Binder substitutions against Kluyveromyces lactis dynein light chain 1

The target is cytoplasmic dynein light chain 1 from Kluyveromyces lactis. Its site is an exposed strand edge, flanked by aromatic side chains and a few charged ones, where an 81-residue minibinder lays down a strand of its own. Nothing here has been measured: all structures and effects on binding are computed predictions.

Target sequence: MSKPVLKASDITDELRDEIFELSSNATANYKLEREIAAYIKKQLDVSQGETWHVIVGKNFGSYVTHEKGYFVYFYIGPLAFLVFKTA

Starting binder: GRRQTFIFKVPANEDGTFDKEEEVEEMAKEVYEYQKEDGFNYTYEEIYELVKEAFEEGEEEYDPEEDPDLSMDVIVTVEEQ

Predicted structure:
């Protein structure tokens, strides 16, 4: 299982590590990128409150507006994860 | 407060170089318009400098030997004032 590689963050270490663990679990249990994203989003909405957004893919750009303190972008192997919260 | 984060995938030229001034100008125009539409109040000059700095950080992290088809990530963050 590849270690997460952080690319950009605006997040506490504790919440980042929770997201890394959720993401590693999701990739171990689901094959489809949208299923991986849905798992992570649903868990975060429960544990951290709504509303989270998760994008998972191998090659994408993005423009997002998010709540300060609730953004992380990282890779696990070839797969990129964009995770952020809005109000 | 809010932040905007832009993830750009910038492909290298065949020789591994980038058209830095052209790329930075293009990205700066896009970031400027989006932040303005969302009610952020940066000037174009401020955005240009933020994008230029992000581009330079991307260049420092870019490793074409790991994957020759890999685009450079340029990540721009704009904080609501």

Binder R3, T5 and I7, in the first strand, form backbone hydrogen bonds with target H66, V64 and S62, respectively. The binder's first helix lies against target Y63 and T65, and its second strand reaches target Y73. Below, residues belong to the binder unless marked as the target's. A script picks the substitutions, and each design is compared with the parent sequence, meaning the best one so far.

Design 1. Q4->N + T5->I + Y34->R changes the first strand and helix. Q4 hydrogen-bonds to target T65, T5 bonds to target H66 and touches target F71, and Y34 rests on target Y63. This form is predicted to perform on a par with the parent sequence, which stays. N4 keeps its bond, R34 still meets target Y63, and I5 contacts target V64, H66 and F71, perhaps making up in nonpolar contact for the lost hydroxyl.

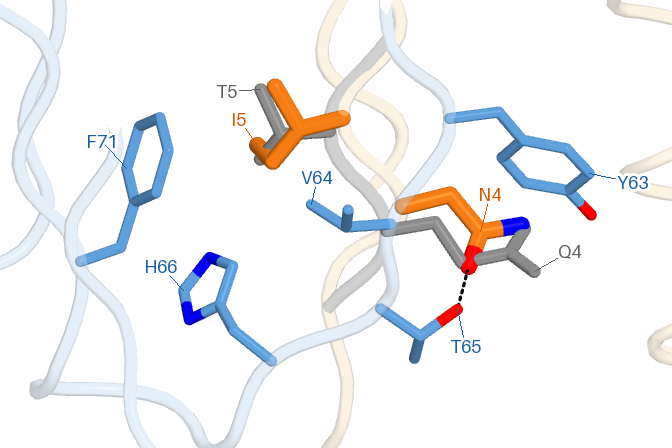
T5->I and Q4->N, with old side chains gray, new ones orange, and target Y63, V64, T65, H66 and F71 blue. Each close-up shows one of several predicted models, with close polar atoms joined by dashes; the description keeps to bonds found in a majority of the models.

Design 2. T5->A + K9->S shortens two first-strand residues. T5 bonds to target H66, while K9 lies against target F60 and bonds to target Y73 and Y75. Should the pair be adopted, the target is expected to be held about as tightly, so it is set aside. A5 still touches target F71, S9 only grazes the target, and D73 picks up a bond to target Y73. Opposing effects could be cancelling.

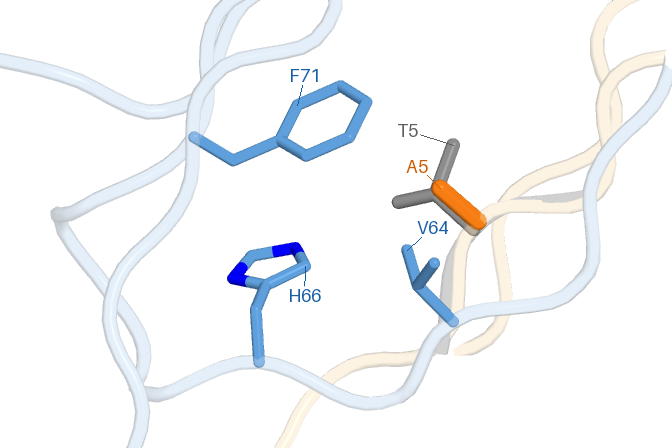
T5->A beside target V64, H66 and F71.

Design 3. In R2->N + R3->Y + E30->Y, strand residue R2 starts against target T65, R3 forms a salt bridge with target D10, and helix residue E30 bonds to target Y63. Afterward, the binder is predicted to bind much as before, and the parent sequence stands. N2 and Y3 keep the same neighbors, while Y30 hardly reaches target Y63. The lost salt bridge and hydrogen bond seem dispensable here.

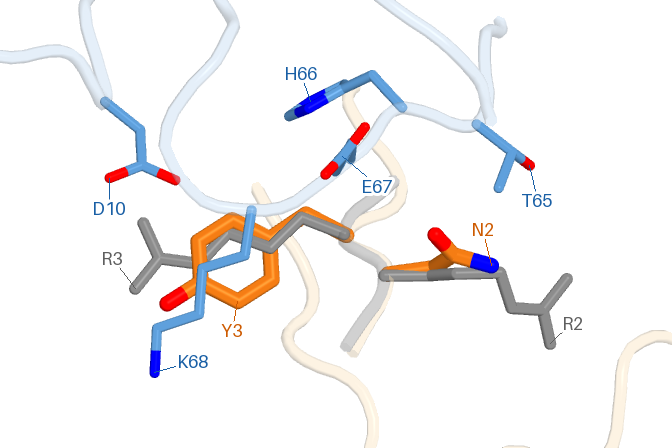
R3->Y and R2->N near target D10, T65, H66 and K68.

Design 4. Q4->M + Y34->L + D73->E replaces the glutamine bonded to target T65, the tyrosine on target Y63, and a second-strand aspartate that skims target K7, Y73 and Y75. Modelled binding resembles that of the parent sequence, so nothing is kept. M4 loses the hydrogen bond, M4 and L34 both touch target Y63, and E73 bonds to target Y73 and Y75.

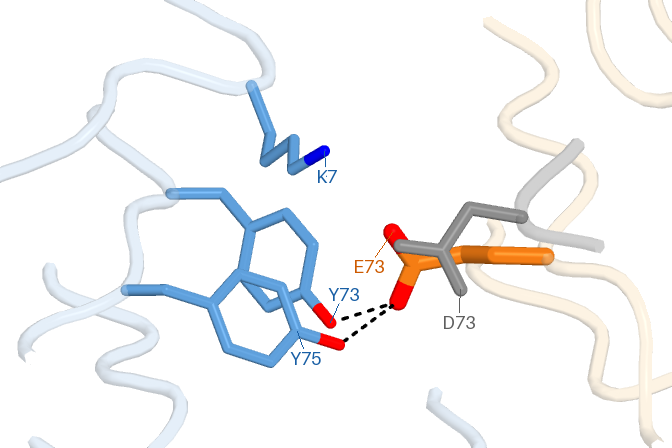
D73->E with target K7, Y73 and Y75.

Design 5. D73->E alone lengthens that aspartate at the fringe of target Y73 and Y75. The thing to know is that it slightly strengthens the predicted interaction, and it is carried forward. E73 bonds to both tyrosines, while K9 gives up its bond to target Y73. The extra methylene probably brings the carboxylate within easier reach of their hydroxyls.

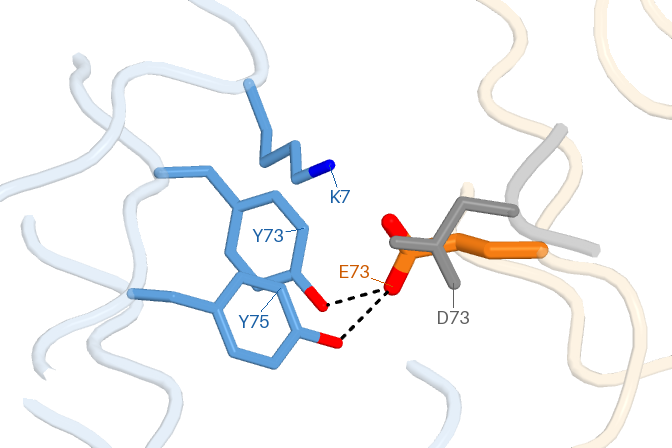
D73->E beside target K7, Y73 and Y75.

Design 6. R3->Y + K9->Q removes the arginine paired with target D10 and the lysine contacting target F60 and Y75. This form is predicted to perform worse than the parent sequence and is dropped. Y3 keeps the backbone pairing without the salt bridge, and Q9 bonds to the backbone of target F60 instead of to target Y75. Since Y3 is tolerated in design 3, suspicion leans toward Q9, though neither is isolated.

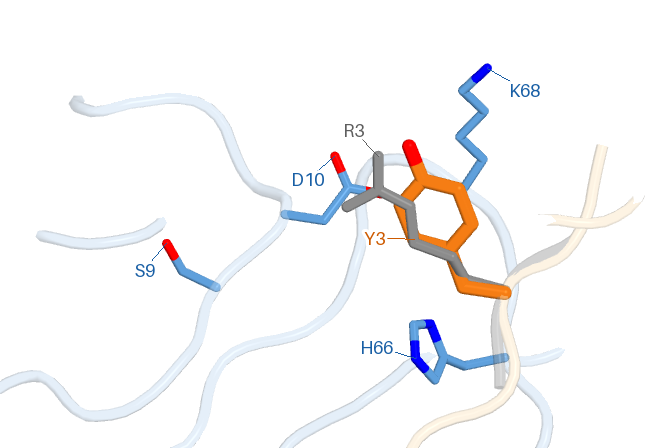
R3->Y among target S9, D10, H66 and K68.

Design 7. G1->T + K9->Y + Y34->L alters the terminal glycine, backbone-bonded to target K68, along with the lysine on target F60 and the tyrosine on target Y63. Should these be adopted, the target is expected to be held more weakly, so they are discarded. The new residues cannot be placed reliably, leaving no contacts to explain the loss.

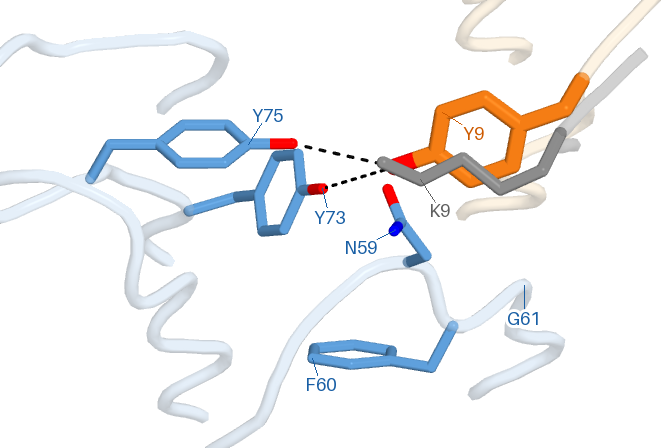
K9->Y with target N59, F60, G61, Y73 and Y75.

Design 8. R3->S trims the side chain that lies on target H66 and pairs with target D10. After this substitution, predicted binding is about as before, and the parent sequence stays. S3 retains only the backbone bond to target H66, suggesting that strand pairing matters more here than the salt bridge.

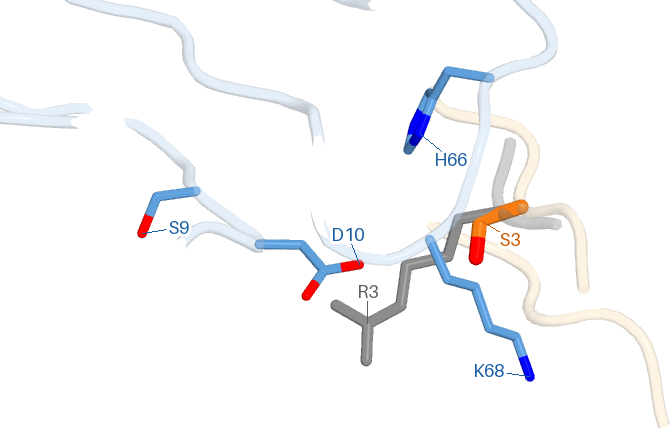
R3->S near target S9, D10, H66 and K68.

Design 9. T5->A + F6->Y changes strand neighbors: T5 faces target H66 and F71, and F6 faces target Y63. Computed binding surpasses that of the parent sequence, and both are kept. A5 holds its backbone bond and its contact with target F71, Y6 stays on target Y63, and Q4 gains a bond to that same tyrosine. Position 5 apparently needs no hydroxyl, but this pair alone cannot assign the credit.

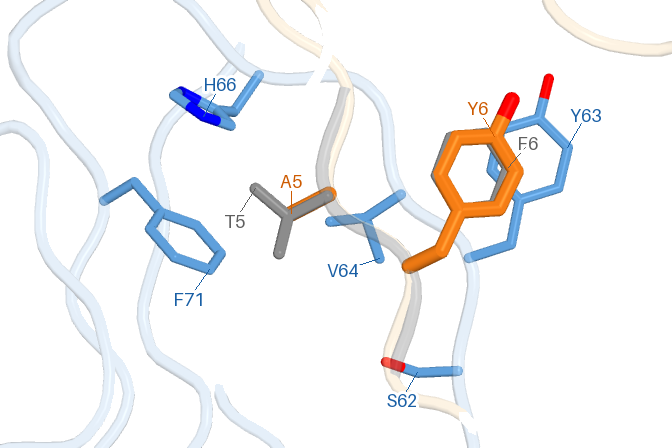
T5->A and F6->Y against target S62, Y63, V64, H66 and F71.

Design 10. R3->S + A5->T + Y34->L involves the arginine now hydrogen-bonded to target H66, the alanine on target F71 and the tyrosine on target Y63. The main point is that it weakens the predicted interaction, so it is not retained. S3 keeps just its backbone bond, T5 regains a bond to target H66, and L34 still touches target Y63. These contacts do not clearly explain the decline.

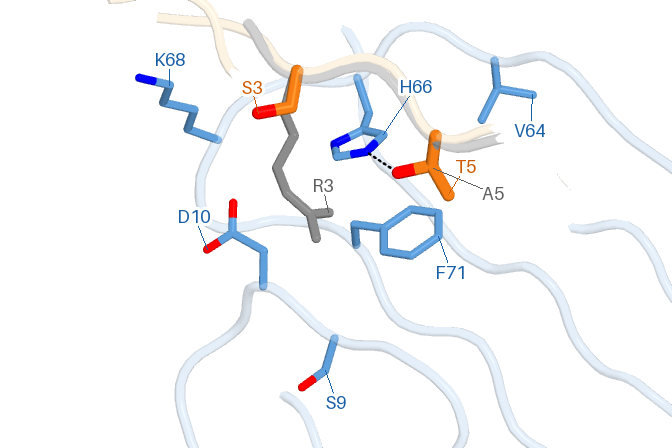
R3->S and A5->T with target D10, V64, H66, K68 and F71.

Design 11. R3->S + Y6->F shortens the arginine on target D10 and H66 and takes the hydroxyl off the ring on target Y63. This form is modelled as performing level with the parent sequence, which remains. S3 and F6 still contact target H66 and Y63, respectively. Q4 and D38 lose their bonds to target Y63, but F8 and E30 engage it, possibly compensating.

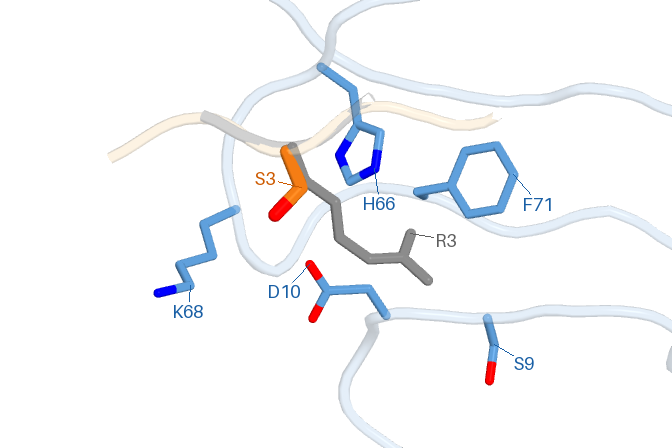
R3->S beside target D10, H66, K68 and F71.

Design 12. G1->Y + D38->N + F40->T changes the glycine bonded to target K68, a helix aspartate bonded to target Y63 and T65, and a loop residue with no lasting contact. With these adopted, the predicted hold on the target is weaker, so they are dropped. Y1 keeps the backbone bond, but neither N38 nor T40 engages steadily. Losing the acid at 38 may matter, though the other substitutions could too.

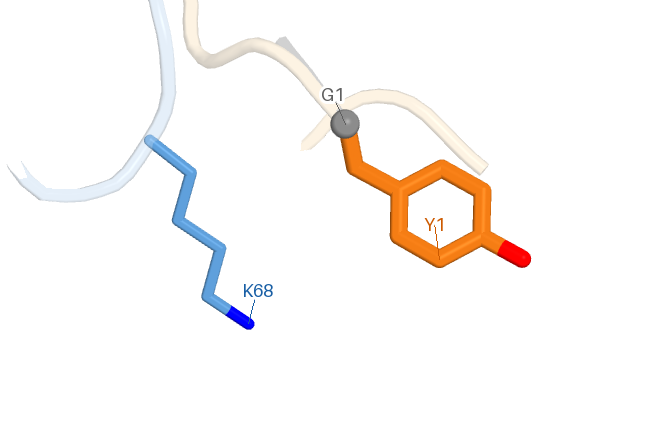
G1->Y next to target K68.

Design 13. Y6->F alone changes the ring resting on target Y63. Afterward, the binder is expected to bind as before, and Y6 stays. F6 makes the same contact, so the hydroxyl appears to add little. By inference, T5->A is the likelier source of the gain in design 9, and K9->S may mask that benefit in design 2.

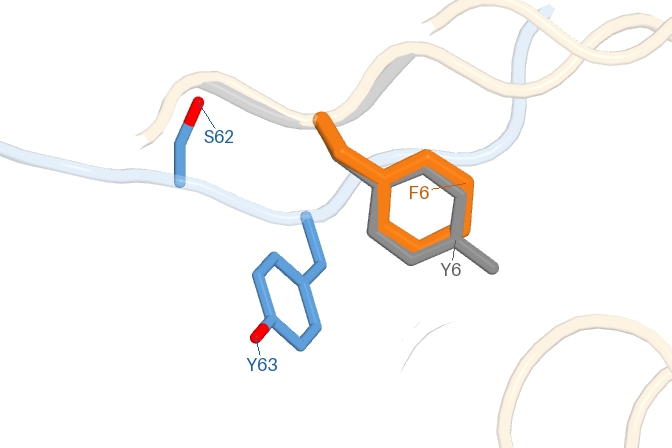
Y6->F beside target S62 and Y63.

Design 14. R3->S + Q4->M replaces the arginine on target D10 and H66 and the glutamine bonded to target Y63 and T65. Predicted binding trails that of the parent sequence, and the pair is discarded. M4 touches target T65 but makes neither bond. As R3->S is neutral in design 8, losing the amide is the likelier cause; in design 4, E73 may offset that cost.

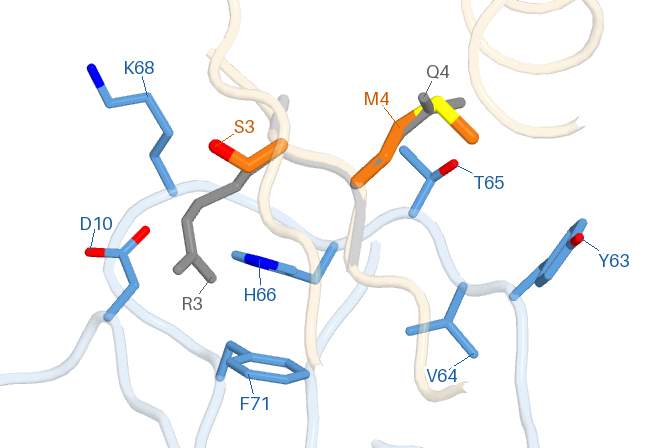
R3->S and Q4->M with target D10, Y63, T65 and H66.

Design 15. R3->S + Y6->F + E73->D repeats design 11 and also shortens the glutamate bonded to target Y73 and Y75. The upshot is that it leaves the computed interaction about the same, and the parent sequence stands. D73 bonds only to target Y75, consistent with glutamate's advantage being small.

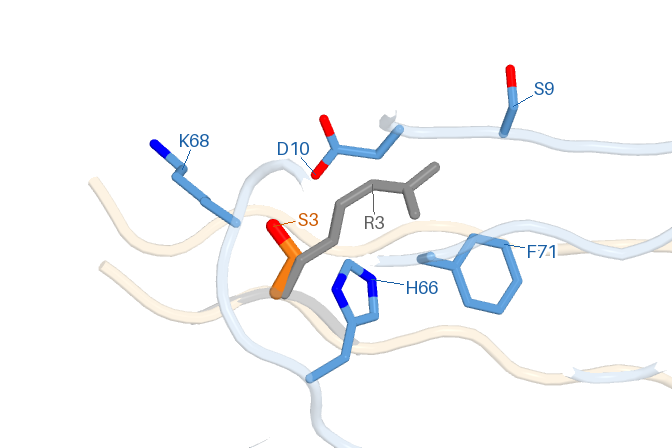
R3->S among target S9, D10, H66, K68 and F71.

Design 16. R3->S + A28->S + D38->E changes the arginine on target D10 and H66, a helix alanine without steady target contact, and the aspartate bonded to target Y63 and T65. This form is predicted to perform better than the parent sequence, and all three are carried forward. S3 keeps its backbone bond, S28 makes no lasting contact, E38 merely brushes target T65, and F40 settles against that threonine. The contacts do not account for the gain, and no single substitution can claim it.

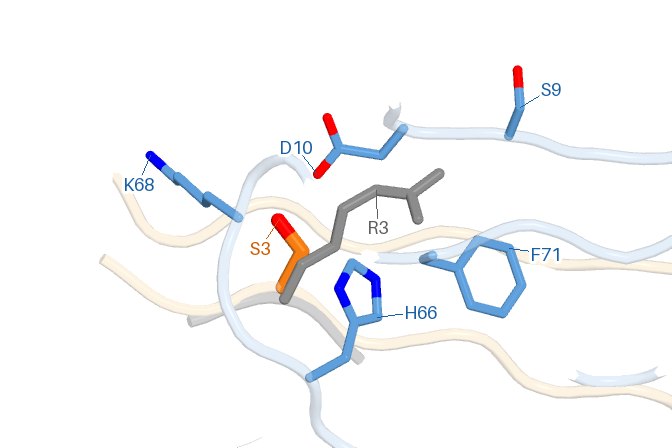
R3->S with target D10, H66, K68 and F71.

Design 17. R2->D + Y34->S replaces the strand arginine on target T65 and the helix tyrosine on target Y63. After these substitutions, the binder is predicted to bind more loosely, so they are dropped. Both new residues keep those neighbors, but Q4 shifts from target T65 to target Y63, and K9 loses its bond to target Y75. Either the charge reversal or the smaller helix side chain could be responsible.

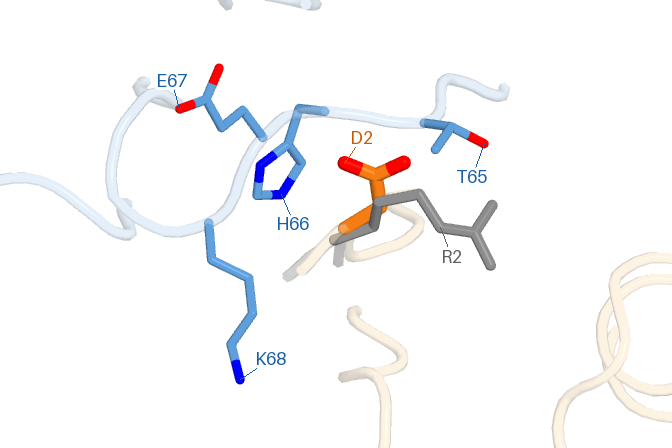
R2->D near target T65, H66, E67 and K68.

The best overall is design 16, carrying R3->S + T5->A + F6->Y + A28->S + D38->E + D73->E. It is predicted to bind far better than the starting binder, with moderate confidence in the modelled interface.

Final binder: GRSQAYIFKVPANEDGTFDKEEEVEEMSKEVYEYQKEEGFNYTYEEIYELVKEAFEEGEEEYDPEEDPDLSMEVIVTVEEQ

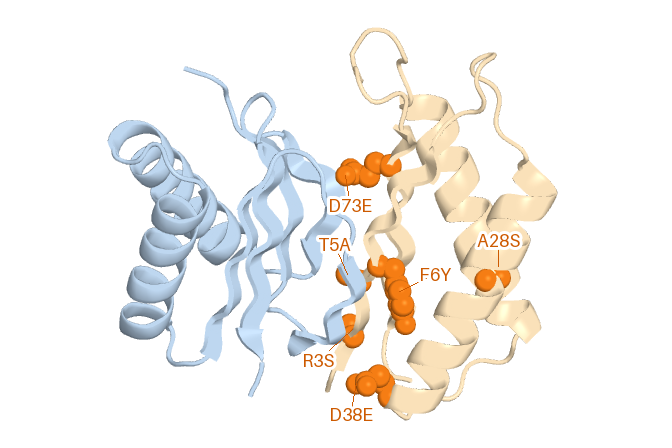
The final complex, with the target pale blue, the binder pale orange, and side chains that differ from the start as orange spheres.

For this target, the predictions favor a strand whose positions 3, 5 and 7 pair with the backbone of target H66, V64 and S62. Serine suffices at 3, with no salt bridge needed. Position 4 seems to prefer an amide that can bond to target T65, position 5 a small alanine against target F71, and position 6 accepts phenylalanine or tyrosine on target Y63. I7 and I75 supply nonpolar contact with target Y73, though neither is varied.

Around that strand, the predictions favor lysine at 9 by target F60 and Y75, tyrosine at 34 over target Y63, an acid at 38 and, slightly, glutamate at 73 to reach target Y73 and Y75. They argue against methionine at 4 and a return to threonine at 5. More tentatively, since the evidence comes from combined substitutions, they discourage enlarging G1, making position 2 acidic, replacing K9, shrinking Y34, or removing the acid at 38 together with the ring at 40.